A nanobody against a bacterial DUF4399 domain-containing protein

The surface covered by this nanobody, on a bacterial DUF4399 domain-containing protein, consisted mainly of short stretches of strand and their adjoining loops. The loops presented two lysines, while the strands offered a glutamate, several threonines and backbone groups available for hydrogen bonding. All structures were computed, and calculation rather than experiment decided whether each swap helped, harmed or maintained binding.

Target sequence: MQKFKLKMLVLSMGLALAPSLATAGEHTGKDHTGPYFISPKNGETVSSTFTVVMGIEAMKVHKAGEIIEGTGHHHLIIDGAYVPEHKAVPADKQHIHFGKGQTETEVTLSPGKHTLTLQFANGIHQSYGKKMSTTIEVNVK

Starting nanobody: QLQLVESGGGLVQAGGSMRLSCAASRNIDTYFYGWHRQAPGKQRELVAKIADDDTYYADSVKGRFTISRDNTKNTVYLQMNSLKVEDTAVYYCAAQDWWDGDRYWGQGTQVTVSS

Structure prediction before any mutation:
Amino acid sequence: MQKFKLKMLVLSMGLALAPSLATAGEHTGKDHTGPYFISPKNGETVSSTFTVVMGIEAMKVHKAGEIIEGTGHHHLIIDGAYVPEHKAVPADKQHIHFGKGQTETEVTLSPGKHTLTLQFANGIHQSYGKKMSTTIEVNVK
Amino acid sequence: QLQLVESGGGLVQAGGSMRLSCAASRNIDTYFYGWHRQAPGKQRELVAKIADDDTYYADSVKGRFTISRDNTKNTVYLQMNSLKVEDTAVYYCAAQDWWDGDRYWGQGTQVTVSS
Repeated sequence: MQKFKLKMLVLSMGLALAPSLATAGEHTGKDHTGPYFISPKNGETVSSTFTVVMGIEAMKVHKAGEIIEGTGHHHLIIDGAYVPEHKAVPADKQHIHFGKGQTETEVTLSPGKHTLTLQFANGIHQSYGKKMSTTIEVNVK
Repeated sequence: QLQLVESGGGLVQAGGSMRLSCAASRNIDTYFYGWHRQAPGKQRELVAKIADDDTYYADSVKGRFTISRDNTKNTVYLQMNSLKVEDTAVYYCAAQDWWDGDRYWGQGTQVTVSS
């Protein structure tokens, strides 16, 4: 349900832009541009192997290969920051590419706090920048 | 597709040692590798993980288990020492390719530790 509608901020439109993962984790249509986690939720406690489900509405998910306008594919960044616009997303233990157009995957992480960052990139893995990224925190058991 | 085949499981007495192997059907340089285990009635849990030279161990096995890999044989090992009855489980090898995101599981090998 639309939480900012639910809040019924009748006073003025008190737009509290919290620069934290907690506000970003409540994806109810406020931000139509970037990718988002369908699961897990920001702050969720998960088992060591868990499923990440990734969404995006502003672009179409398409396999890697060629630059096709309006499309891209997901990347999952473990304990790292978004990739600056135009830079290639690295391929290493922190940067997992979903170049077949996957929108979900199992992930295995060690116990403790981790950040997960989604980064959207074009068909040759060039990042669409911070606006096409989102970060959450999870607690891995 | 990558195929993973575990071997080396079996029956062992508490205090004993056992080595598990996970043979991969092709080059393993771009994969995370993990050993997981599942005891009867419990959820599968991560036991050890290796990516390049970085290793991780669950607290329950630290100091007793060692994960290693031999890229020339496309094989990952789990050396298990000082085995306890609570180590009884089916042990699974898992891999995930960071270049294309695909995840693979072996069929598992049973480890039974008797008192």

Residues were numbered sequentially along each chain, without an antibody numbering scheme. The nanobody's CDR3 loop ran along the target's strand at H97, with CDR1, CDR2 and several framework residues making the surrounding contacts. Each candidate was made from the best design so far and compared with it.

The first candidate carried W99->R in CDR3, where the tryptophan had rested against the target's A91 and H97. Predicted binding was reduced, and the swap was dropped. The complex could not be modelled reliably, but an added positive charge may have been unwelcome on a surface already bearing lysines.

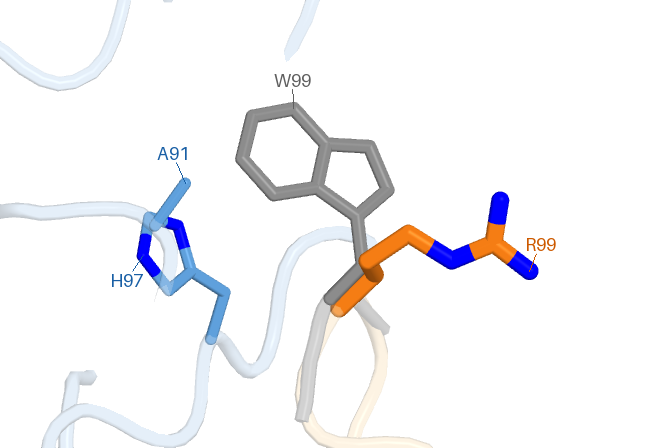
W99->R near target A91 and H97, with the old side chain in gray, the new one in orange and target residues in blue. Dashes in these pictures mark polar contacts in a single prediction; a bond that most other predictions lack is treated as absent in the text.

The next candidate combined F32->Y + W99->E. In CDR1, F32 had lain against the target's K93 and I96, while W99 covered its A91 and H97. Predicted affinity increased, and both swaps were carried forward. Y32 preserved the packing and added a hydrogen bond to the backbone of target K93. E99 only grazed the tryptophan's former partners, and framework H36 lost a hydrogen bond to target T49. The new hydroxyl or a charge better suited to the lysines could have helped, but the two swaps were not tested separately.

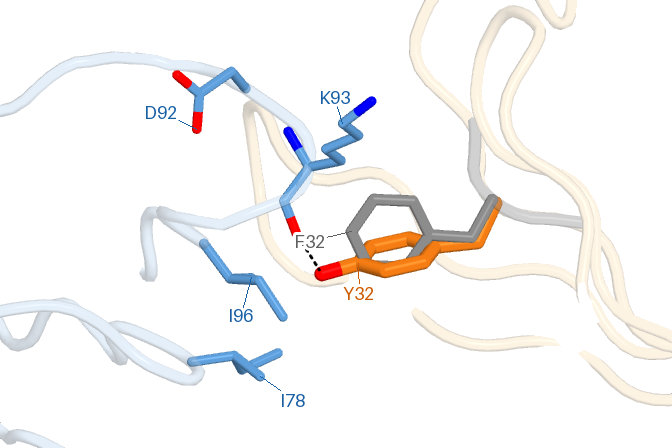
F32->Y beside target I78, D92, K93 and I96.

K49->F + R103->Q replaced two basic residues. K49 in CDR2 had hydrogen-bonded to the backbone of target T108. R103 in CDR3 had also bonded to that threonine, while lying against target E106 in a salt bridge. This candidate ranked far worse and was set aside. No dependable binding geometry emerged; lost polar contacts along the strand were a plausible cause, although the cost could not be divided between the swaps.

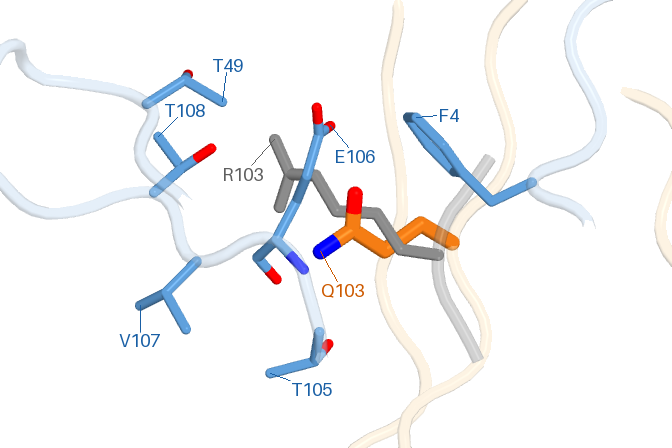
R103->Q with target T49 and the strand from T105 to T108.

Y33->V shortened a CDR1 side chain that had made no lasting contact with the target. The modelled interaction got stronger, and this became the best design so far. Valine made no lasting contact either, so the contacts did not explain the gain. An indirect effect on loop shape was possible.

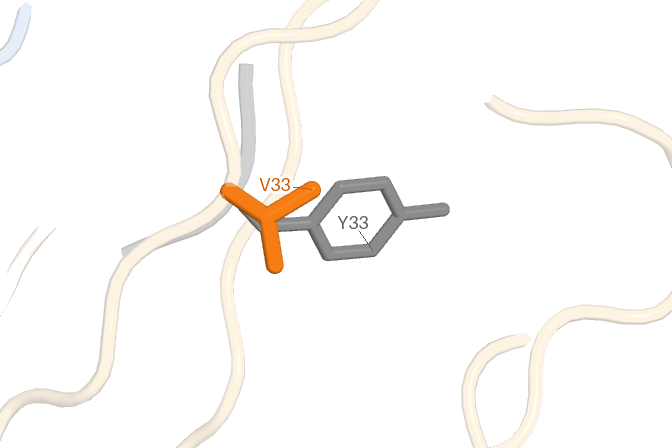
Y33->V, with no target residue near enough to be drawn.

In CDR3, D102->Y exchanged an aspartate that had formed a salt bridge with target K100. Predicted affinity decreased sharply, so the aspartate stayed. The tyrosine leaned on target K100 and Q102. Elsewhere, binder D52 gained a salt bridge to target K93, and binder H36 lost its packing against target T108. The new contacts apparently could not replace the original charge pair.

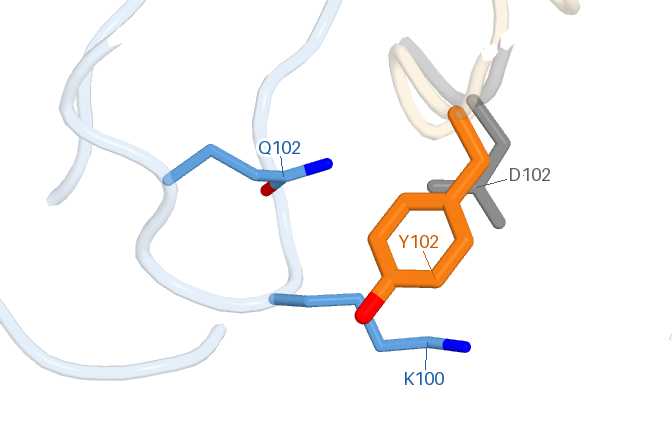
D102->Y next to target K100 and Q102.

Q96->R altered a CDR3 glutamine that had hydrogen-bonded to the target's T105 and to the backbone of its E106. The candidate was predicted to bind far worse and was discarded. Its placement on the target was uncertain. Arginine, longer and charged, probably could not reproduce the bonds of a neutral amide held close to the strand.

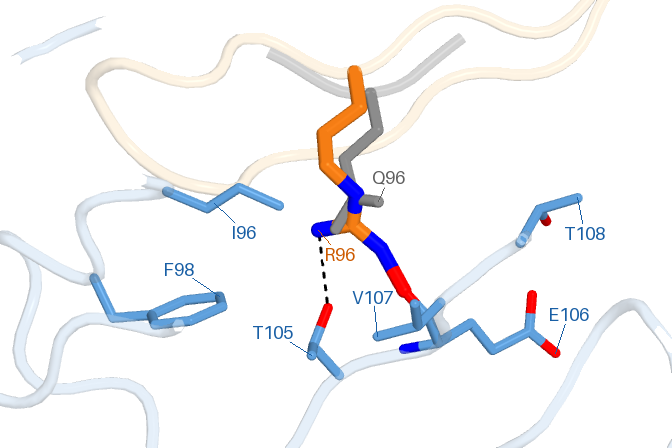
Q96->R among target I96, F98 and T105 to T108.

R103->L put a hydrophobic residue in place of the arginine that had packed and paired with target E106 and hydrogen-bonded to target T108. The modelled interaction became much weaker, and arginine was retained. Leucine still touched the glutamate but made neither polar bond, suggesting that packing alone was insufficient here.

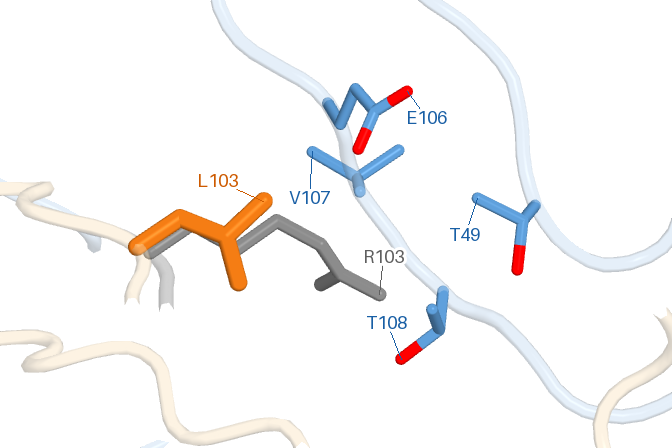
R103->L facing target T49, E106, V107 and T108.

Y32->W enlarged the CDR1 ring that had contacted target K93 and I96 and bonded to the lysine's backbone. Predicted binding was improved, and W32 joined V33 and E99 in the best design so far. Tryptophan kept the backbone bond, presumably through its ring NH, and still lay against the lysine, though no longer the isoleucine. Binder D54 and D100 also gained packing against target K93 and K100, respectively. The larger ring may have encouraged a closer fit around both lysines.

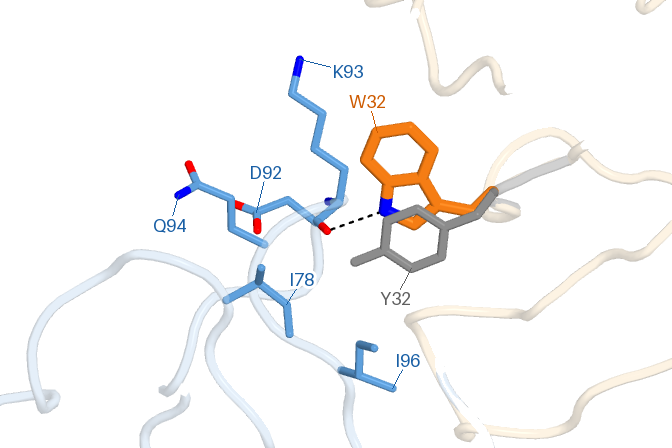
Y32->W beside target I78, D92, K93, Q94 and I96.

G101->F introduced a side chain where CDR3 had made a backbone-to-backbone hydrogen bond with target H97. A large decrease in predicted affinity followed, and glycine was kept. The model gave no trustworthy arrangement of the two proteins. A phenyl ring may have crowded the closely paired chains, or the loop may have needed backbone angles that favor glycine.

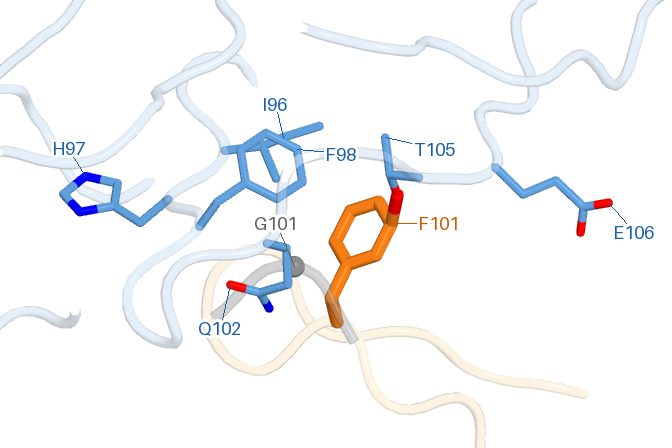
G101->F near target I96, H97, F98, Q102, T105 and E106.

W98->F reduced a CDR3 ring that had spanned the target's A91, D92, K93 and I96, at a position whose backbone bonded to that of target H97. The candidate ranked far worse and was not retained. Phenylalanine kept all those partners, and the only contact lost was the packing of binder D100 against target K100. This hardly explained so large an effect, though the broader indole may have covered the patch more fully.

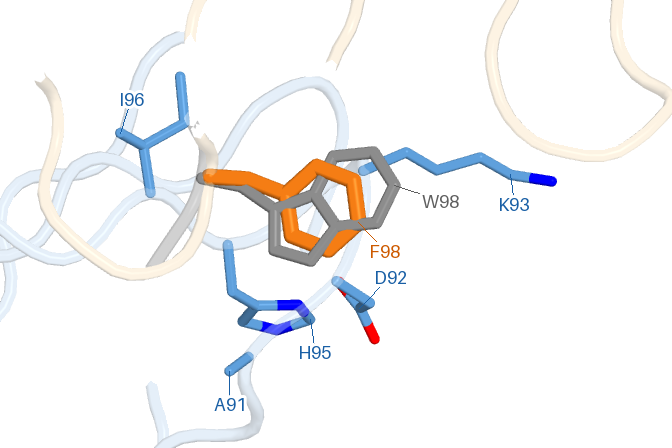
W98->F against target A91, D92, K93, H95 and I96.

A51->R + Q96->L changed a CDR2 alanine that had touched target K93, together with the glutamine bonded to target T105 and E106. Predicted binding was greatly reduced, and neither swap was kept. With no reliable model of the complex, either could have been responsible: arginine brought bulk and like charge toward a lysine, while the leucine side chain could form no hydrogen bonds.

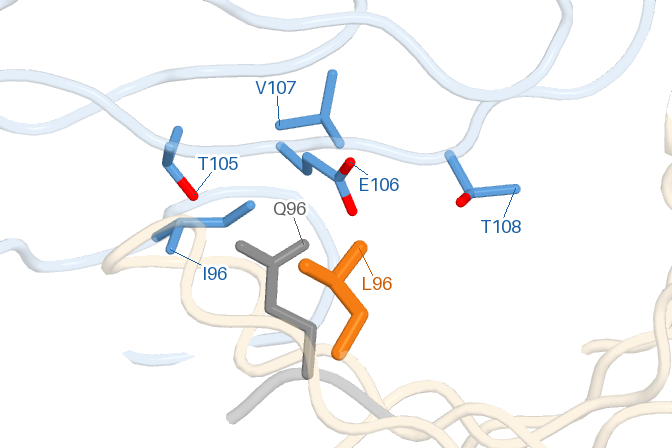
Q96->L, superimposed on the earlier design's pose, with target I96 and T105 to T108.

D102->W replaced the aspartate that, in the best design so far, had both paired with target K100 and hydrogen-bonded to target Q102. This nanobody was predicted to bind much worse and was dropped. It could not be placed with confidence. Together with the tyrosine result, this suggested that a small acidic group suited the position better than an aromatic ring.

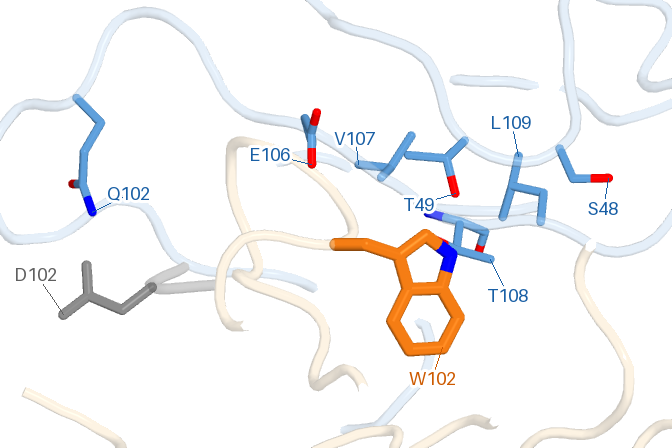
D102->W, overlaid on the earlier design's pose, with target S48, T49, Q102 and E106 to L109.

R103->L was then tried with W32 present, the arginine having kept its contacts with target E106 and T108. Predicted affinity again decreased steeply, and the swap was rejected. Leucine retained only the packing against the glutamate, while framework L46 exchanged contact with target T108 for S110. The arginine's polar bonds appeared to matter in both backgrounds.

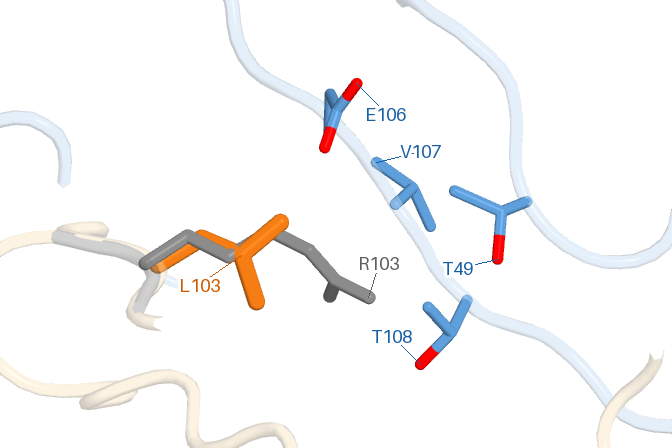
R103->L with target T49 and E106 to T108.

G101->N placed a modest polar side chain on the residue that had paired with the backbone of target H97. The modelled interaction got far weaker, so glycine remained. No convincing geometry was found. Because asparagine and phenylalanine both fared badly, the likely requirement was glycine's minimal size or its backbone freedom.

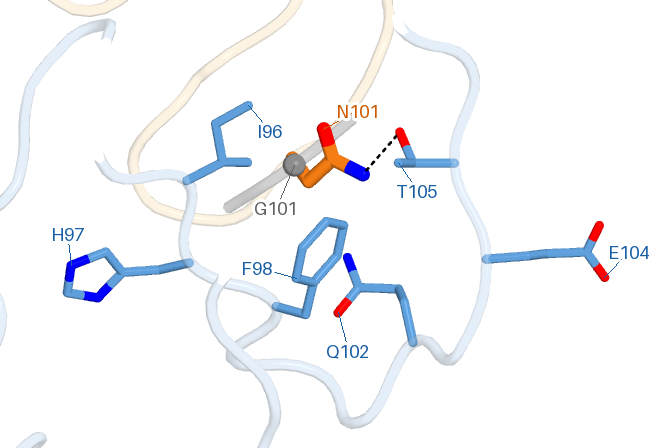
G101->N near target I96, H97, F98, Q102, E104 and T105.

A51->G + Y56->N trimmed two CDR2 residues: the alanine had met target K93, and the tyrosine had covered target S110 and P111. The candidate ranked worse and was not adopted. G51 made no persistent contact, and N56 reached only the serine. Binder D102 and W105 lost hydrogen bonds to target Q102 and E106, respectively, although binder L46 gained a backbone hydrogen bond with target S48. Reduced packing probably loosened the fit, but neither swap was isolated.

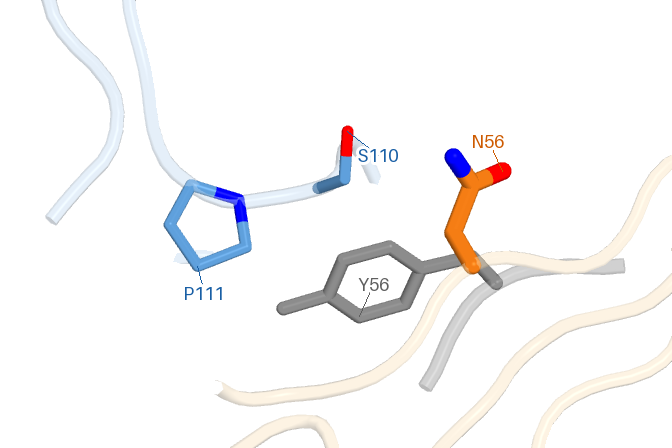
Y56->N beside target S110 and P111.

The best design overall carried F32->W + Y33->V + W99->E relative to the start. It was predicted to bind far better than the starting nanobody, and its interface was modelled with confidence.

Final nanobody: QLQLVESGGGLVQAGGSMRLSCAASRNIDTYWVGWHRQAPGKQRELVAKIADDDTYYADSVKGRFTISRDNTKNTVYLQMNSLKVEDTAVYYCAAQDWEDGDRYWGQGTQVTVSS

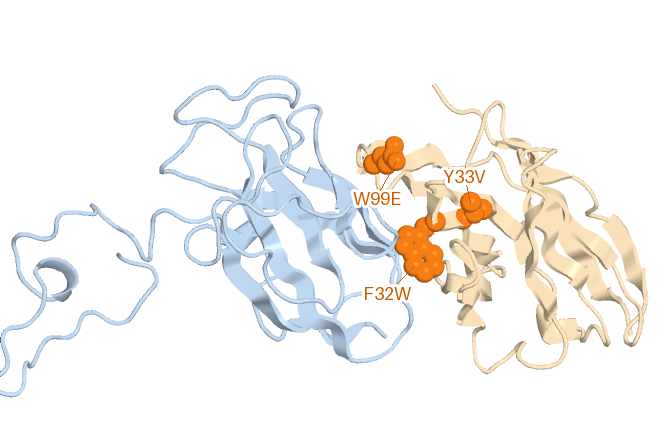
The final complex, with the target in pale blue, the binder in pale orange and side chains that differ from the start as orange spheres.

Against this target, the predictions favored a binder with tryptophan at 98 and glycine at 101, both bonded to the backbone of target H97. They favored complementary polar groups around that pairing: binder D100 and D102 at target K100, binder R103 at target E106, and the amide of binder Q96 beside target T105. Target K93 was best accommodated by an aromatic hydrogen-bond donor at binder position 32, preferably tryptophan, alongside the binder's small A51 and acidic D54. The binder's K49 and Y56 appeared worth keeping, although each was changed only in a pair. Valine was preferred to tyrosine at 33, and position 99 accepted glutamate in a paired swap. The changes to avoid were arginine at 96 or 99, a smaller ring at 98, a side chain at 101, and hydrophobic bulk in place of the salt bridges at 102 and 103.